# Designing a nanobody against flagellar protein FliT

The target is the bacterial flagellar protein FliT: MASGAKLLALYDAILAISQQMREHAQADEWDALVDKELERRQLVAALRTELEIAPSPLNPAEQTQSETTIKAILSLDEETRKLAERWMGELGEKLGSIKTSRRLQNTYLAP

The starting nanobody, numbered sequentially along its chain: QVQLVESGGGLVQPGRSLRLSCAASGYTVSTNVNAWYRQAPGKQRELVASISSSGRTIYADSVKGRFTISRDNGKNTVYLQMNSLKPEDTAVYYCNVISKDYWGQGTQVTVSS

Here is the predicted structure of the unmutated complex.
Amino acid sequence: MASGAKLLALYDAILAISQQMREHAQADEWDALVDKELERRQLVAALRTELEIAPSPLNPAEQTQSETTIKAILSLDEETRKLAERWMGELGEKLGSIKTSRRLQNTYLAP
Amino acid sequence: QVQLVESGGGLVQPGRSLRLSCAASGYTVSTNVNAWYRQAPGKQRELVASISSSGRTIYADSVKGRFTISRDNGKNTVYLQMNSLKPEDTAVYYCNVISKDYWGQGTQVTVSS
């Protein structure tokens, strides 16, 4: 009976978690980001279930609201992905530097 | 630990009003989607209203125009103003975060003619 309301509330919840994930990425809190992604996957599964049960059309205003929310989620995901990729690249540079330092220590500085 | 404490229920006559409160601790109301649910005897728990992190509100069709969800972020509290109450609104009312399992005792609302 309230399937339209439940659907819209799930979209809002996915948006809120996506915002929290972006904030975690901005703060270099990657374990927390992963925890939030797992929570988000549960919400997406609930959303898929609701869409299967209630394929009834949202009214035009509700449809526009859902589309706007989806676009915001996708935009947040792109930002979060870019931050994660930047951090991974920086980590790779640091690991490379560690590898070079170990080679120097094991070869040149060895007793 | 997350705790949600509902209050404000009672026995009222049809047409009257009640205001429910949900005091939250262990998470931040302003950054989550908070919701009120209700469960009548013999029925499944159903969504009544939700308020998003941006303040967007959503209502079940059965309560539109009569109920208003709101929040006070400074008090970390969520409210449900229930006007023009009907016997069909009789239920235990729970607050929660959408898709979370933080269920408390709830607060009983009884509307008797």

Every structure and every effect described here comes from a computer prediction, not a measurement.

## CDR1 and CDR2 along the target helix

The first variant combines V33T in CDR1 with R56I in CDR2. The binder's V33 rests against target D12 and A13, while its R56 forms a salt bridge with target D12, touches Q65 and hydrogen-bonds to T69. The pair is predicted to be very harmful, leaving no reliable binding position. Isoleucine cannot pair with an aspartate, which may explain the loss, although neither substitution is tested alone.

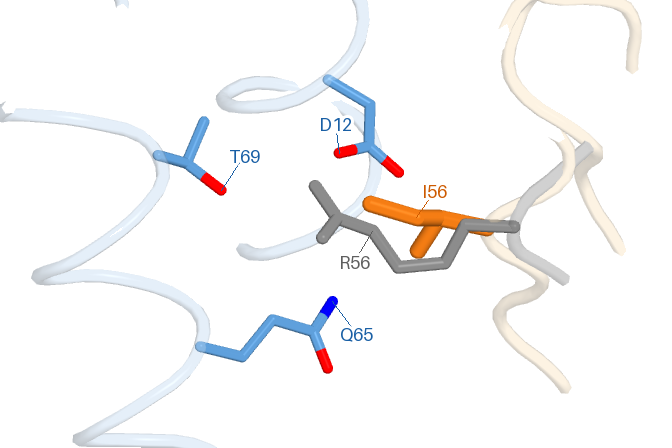
R56I on the earlier pose near target D12, Q65 and T69, with the old side chain gray, the new one orange and target residues blue. Dashes in these pictures mark polar contacts in a single prediction; the text goes by what most predictions agree on, which may be fewer bonds.

Next come T31R and V33L in CDR1, with I58V in CDR2. The backbone of T31 hydrogen-bonds to target Q20, V33 meets target D12 and A13, and I58 covers target A5, L8 and A9. By the model, this variant is far less likely to bind. Its placement is uncertain; leucine may crowd the helix, or valine may cover too little of it.

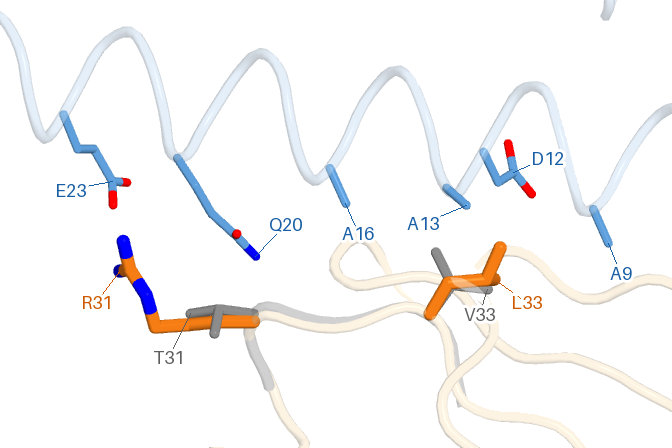
V33L and T31R on the earlier pose, near target D12, A13 and Q20.

S52D and S53T alter neighboring CDR2 serines, the first touching target D12 and the second hydrogen-bonding to target Q19. The modelled interaction gets much weaker, with no dependable pose. Repulsion between the new aspartate and target D12 is a plausible cause.

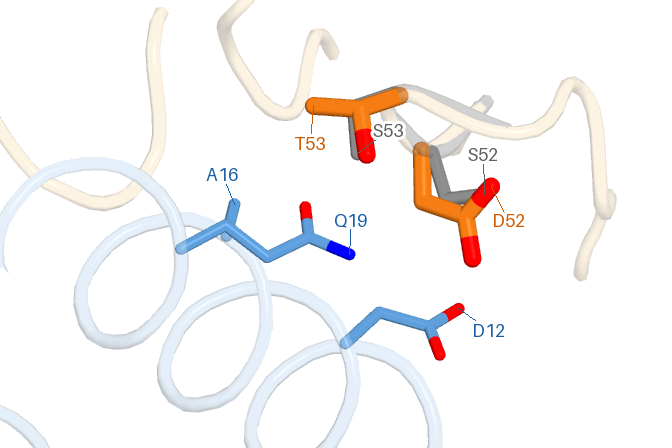
S52D and S53T on the earlier pose, near target D12, A16 and Q19.

V33T returns, now with S50T in CDR2. V33 lies against target D12 and A13, whereas S50 only grazes target A9. The combination is predicted to be helpful and becomes the current lead. T33 sits on target A13 and T50 on target A9, while the binder's S53 switches its hydrogen bond from target Q19 to Q20. The extra methyl at position 50 may fill space over the small alanine, but the two substitutions share the credit.

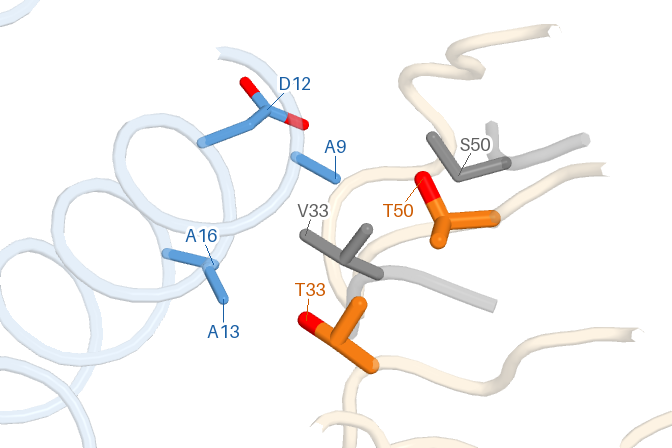
V33T and S50T beside target A9, D12, A13 and A16.

On this lead, T33V and R56G are joined by K100E in CDR3. T33 touches target A13, R56 pairs with target D12, and K100 hydrogen-bonds to target Q42. Binding becomes much less likely, by the model, and no clear pose emerges. Removing two positive charges and adding a negative one may suit this acidic target poorly.

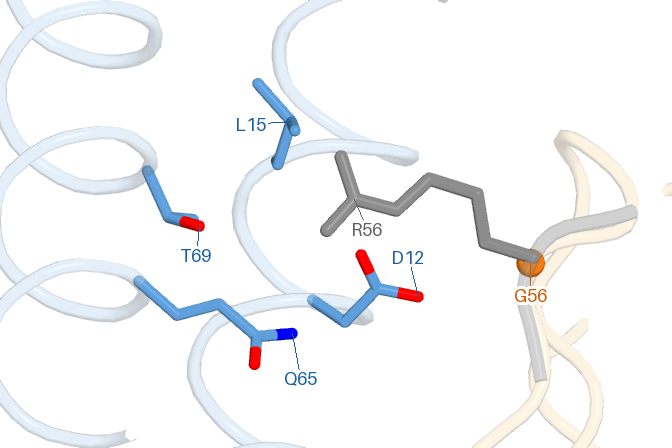
R56G on the earlier pose, near target D12, Q65 and T69.

T33S, T50V and S53R change the residues that meet target A13, A9 and Q20, respectively. The prediction is of serious harm, without a trustworthy complex. Arginine may be too long for the place where serine bonds to Q20, and serine at 33 offers the helix less surface.

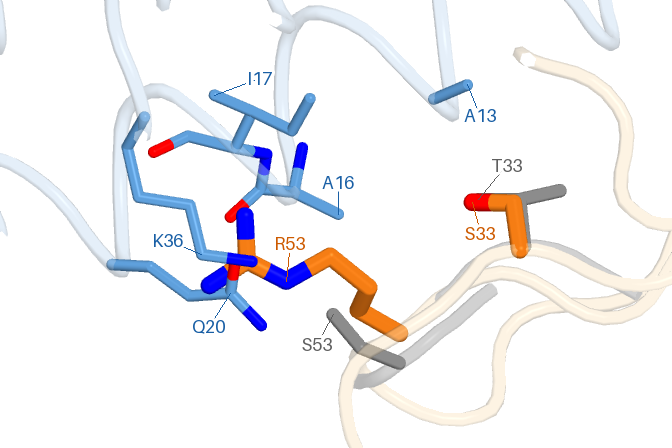
S53R and T33S on the earlier pose, near target A13, Q20 and K36.

S52K and I58D put two charges into CDR2. In the current lead, S52 hydrogen-bonds to target D12, and I58 lies across target A5, L8 and A9. The modelled interaction weakens sharply and the binder finds no settled position. Burying aspartate against nonpolar side chains is probably costly, and lysine may not fit at 52.

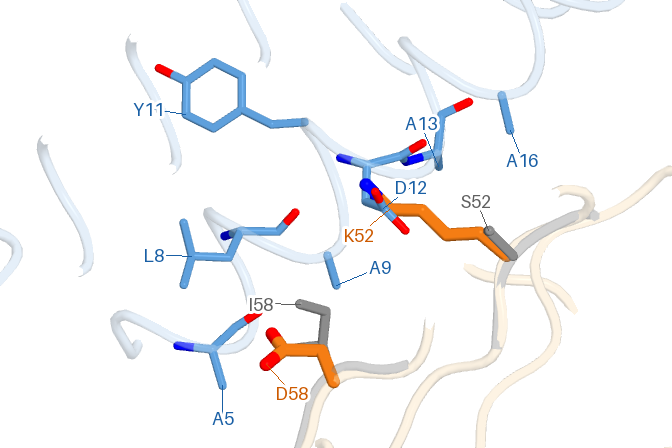
I58D and S52K on the earlier pose, near target A5, L8, A9 and D12.

T31S and S53D change two hydrogen-bond partners of target Q20. They are predicted to be harmless but bring no gain, so the current lead stays. Both bonds survive. Position 31 bonds through its backbone, which likely makes its side chain less important, and aspartate at 53 can accept a bond from the glutamine amide.

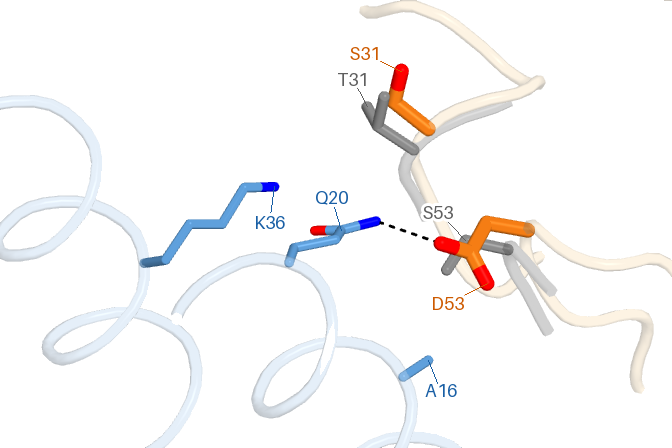
T31S and S53D beside target A16, Q20 and K36.

R56Y and K100N replace the binder's salt bridge partner for target D12 and its hydrogen-bond partner for target Q42. The model finds this variant far less likely to bind and cannot place it reliably. A bulky ring may be a poor partner for the aspartate, though the lost lysine could also matter.

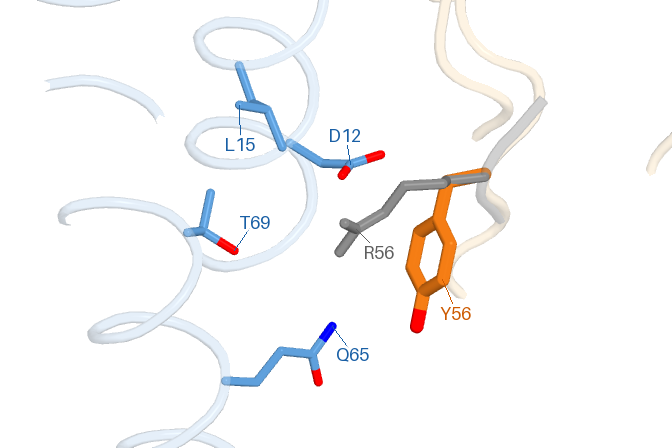
R56Y on the earlier pose, near target D12, Q65 and T69.

The next variant carries T33I, S53N and, in CDR2, Y59D. T33 contacts target A13, S53 bonds to target Q20, and Y59 just brushes target A5. Together they are predicted to be very harmful. With no credible pose, contacts cannot explain why, though crowding by isoleucine is one possibility.

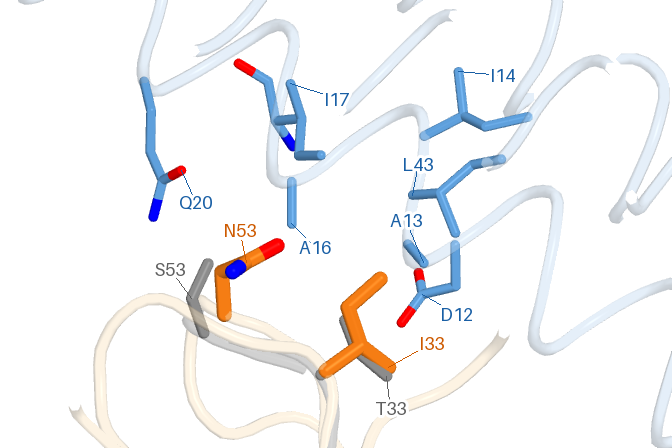
T33I and S53N on the earlier pose, near target A13, A16 and Q20.

## CDR3 and the surroundings of target D12

T33V is paired with I98L in CDR3. T33 rests on target A13, and I98 on target A9 and L10. The modelled interaction gets far weaker and loses its defined pose. Both substitutions roughly preserve size, which suggests that exact shape or the threonine hydroxyl matters.

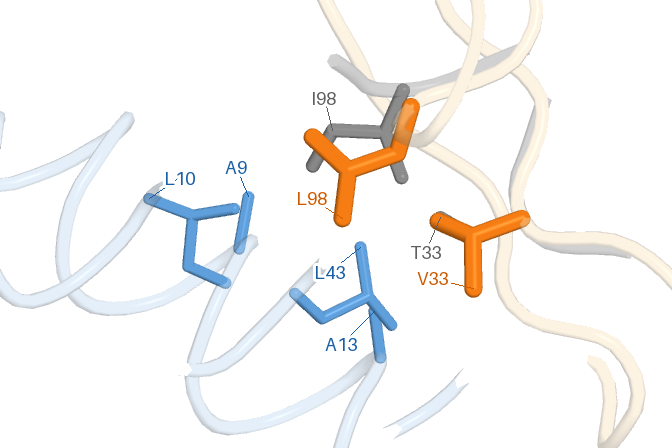
I98L and T33V on the earlier pose, near target A9, L10, A13 and L43.

I98L appears again, this time with R56K, changing the contact with target A9 and L10 and the salt bridge to target D12. This pair is predicted to be harmless, with no gain, and is not carried forward. Leucine keeps the nonpolar contacts and lysine keeps the bridge. That points to T33V as the likelier problem in the previous variant.

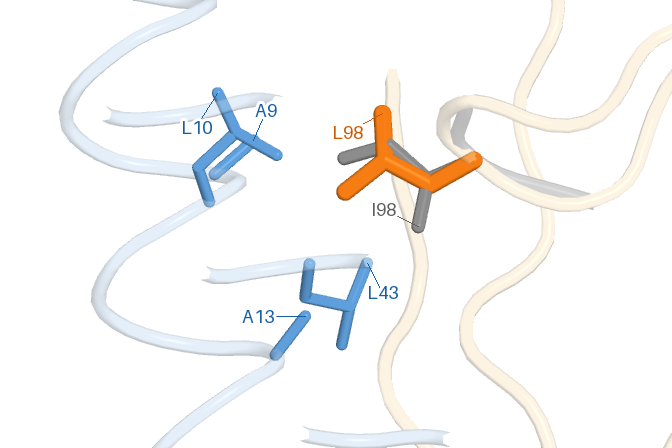
I98L beside target A9, L10, A13 and L43.

R56L comes with S99L in CDR3. R56 pairs with target D12, while S99 only skims target L10, L43 and A46. By the model, binding is much less likely. The nanobody adopts a different pose, with L56 against target Q65 and T68 and L99 against target A9 and L10. Losing a polar partner for D12 may let it shift, and the new packing does not appear to compensate.

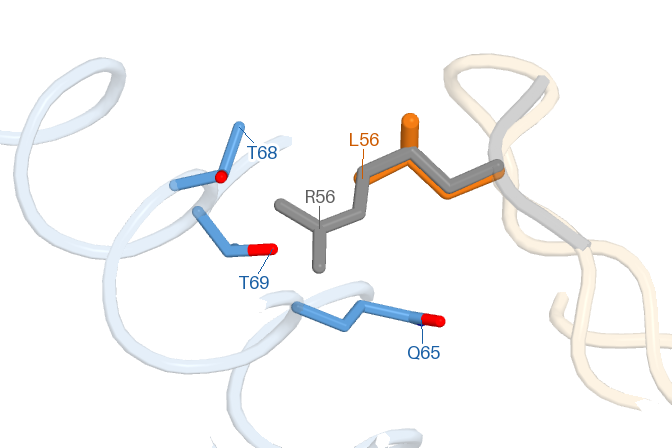
R56L near target Q65, T68 and T69, with the old binder laid onto the new pose.

In CDR2, S52H and S54E replace a serine bonded to target D12 and another at the edge of target Q19. The predicted effect is very harmful, and the pose becomes uncertain. As with aspartate and lysine, histidine may need more room than position 52 offers.

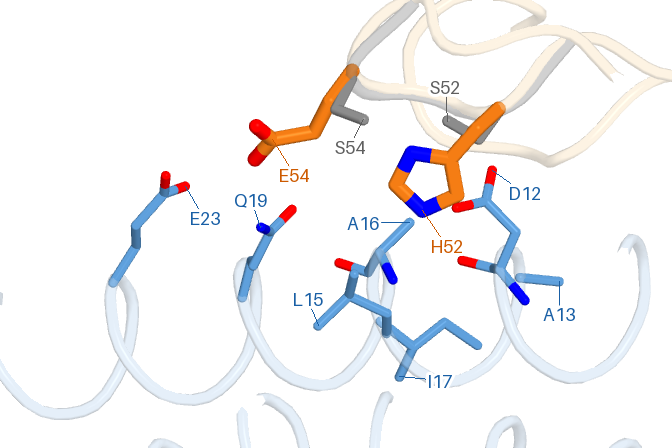
S52H and S54E on the earlier pose, near target D12, A16 and Q19.

T31V, R56N and S99N span all three loops. T31 bonds through its backbone to target Q20, R56 bridges to target D12, and S99 lightly touches target L10, L43 and A46. The modelled interaction gets stronger, making this the current lead. V31 keeps the backbone bond, N56 touches and hydrogen-bonds to target D12, N99 settles against target L43, and the binder's I98 reaches target A13. The salt bridge thus seems dispensable when a hydrogen bond replaces it, although no single substitution can claim the gain.

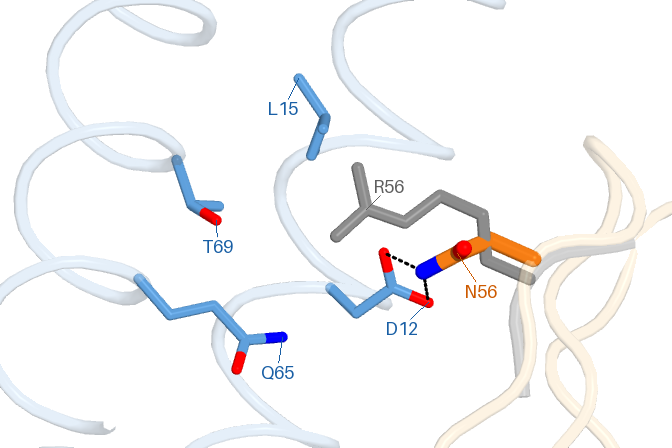
R56N beside target D12, L15, Q65 and T69.

## The helix face from target A9 to Q20

T33N, S54D and N56R alter the contact with target A13, a glancing touch on target Q19 and the hydrogen bond to target D12. This variant is far less likely to bind, by the model. N33 still touches A13 and bonds to the backbone of D12, R56 restores its salt bridge, and the binder's K100 pairs with target E39, but S53 loses target Q20. That loss may contribute, yet the contacts do not readily explain so large a drop.

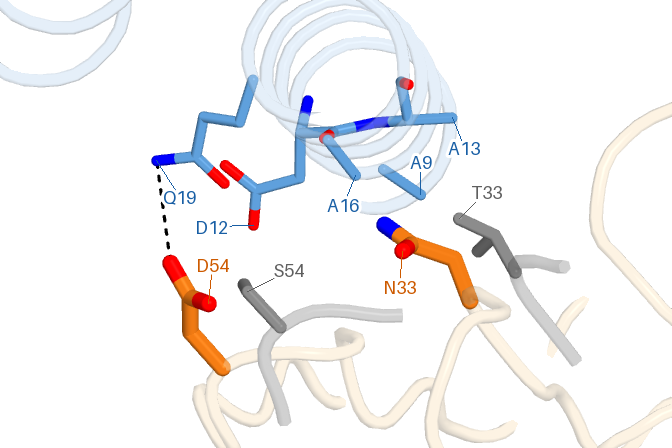
T33N and S54D beside target D12, A13 and Q19.

S54A, N56L and I98T come next. S54 lies near target Q19, N56 bonds to target D12, and I98 covers target A9, L10 and A13. The modelled interaction is much weaker, with no reliable arrangement. The chemistry looks mismatched twice: leucine cannot hydrogen-bond to the aspartate, and threonine brings a hydroxyl to a nonpolar patch.

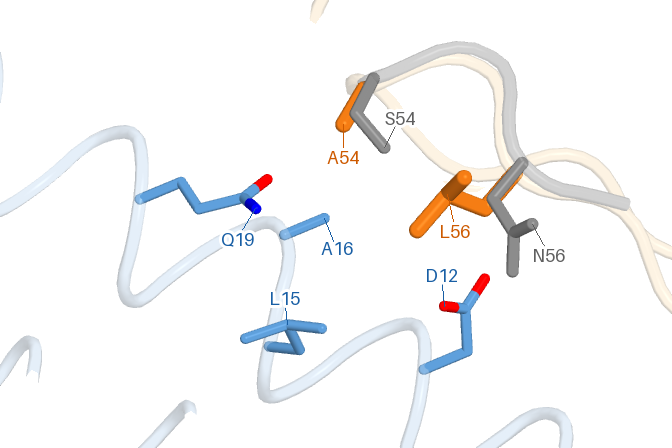
N56L and S54A on the earlier pose, near target D12, L15 and Q19.

S52K, S53T and Y59M all fall in CDR2. S52 now only brushes target D12 and A16, S53 bonds to target Q20, and Y59 grazes target A5. The set is predicted to be very harmful and yields no convincing pose. Crowding at 52 is again plausible, though branching at 53 could contribute.

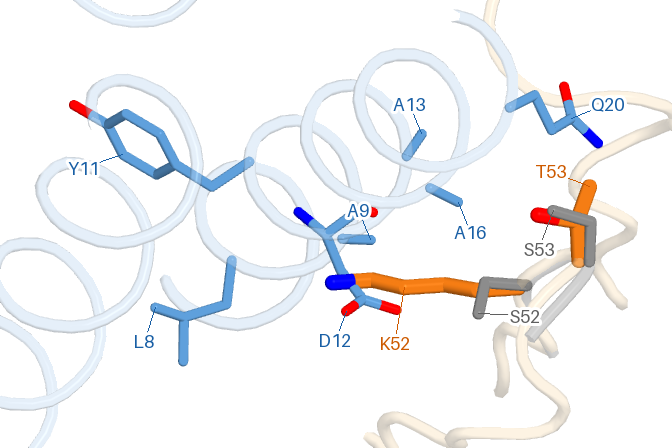
S53T and S52K on the earlier pose, near target D12, A16 and Q20.

V31T, T33V and T50S restore starting residues where the current lead meets target Q20, A13 and A9. Predicted binding weakens greatly. T31 keeps the backbone bond and V33 touches target D12 and A13, but S50 scarcely reaches target A9 and the binder's S53 loses target Q20. This reverses changes seen when the threonines at 33 and 50 arrived, suggesting that they help seat CDR2.

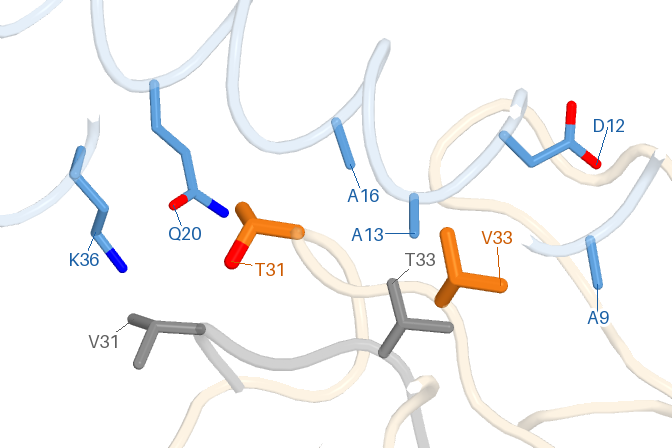
T33V and V31T beside target D12, A13 and Q20.

## The interface as a whole

The best design by prediction carries T31V, V33T, S50T, R56N and S99N: QVQLVESGGGLVQPGRSLRLSCAASGYTVSVNTNAWYRQAPGKQRELVATISSSGNTIYADSVKGRFTISRDNGKNTVYLQMNSLKPEDTAVYYCNVINKDYWGQGTQVTVSS

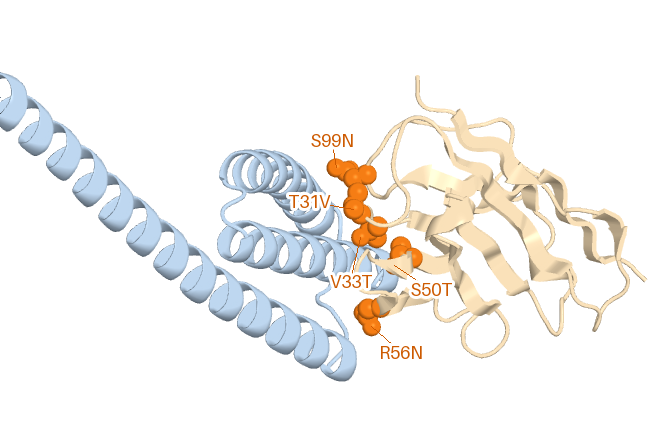
The final complex, with FliT pale blue, the nanobody pale orange and side chains that differ from the start as orange spheres.

The predictions favor a close fit to FliT's alanine-rich helix face. On the binder, that means threonines at 33 and 50 over target A13 and A9, isoleucine at 58 across target A5, L8 and A9, and isoleucine or leucine at 98 against target A9 and L10. Asparagine at 99 extends the contact to target L43.

Around this core, they favor polar partners for target D12 and Q20. Binder position 56 serves D12 with asparagine, or with arginine or lysine in an earlier background. Q20 is met by the backbone of binder position 31 and by serine or aspartate at 53.

The predictions disfavor variants with a nonpolar, aromatic or glycine residue at 56, a larger residue at 52, a charge at 58, or any tested replacement for T33. Because substitutions always come in groups, these preferences are inferences, but together they suggest that compact, well-matched side chains matter more here than added salt bridges.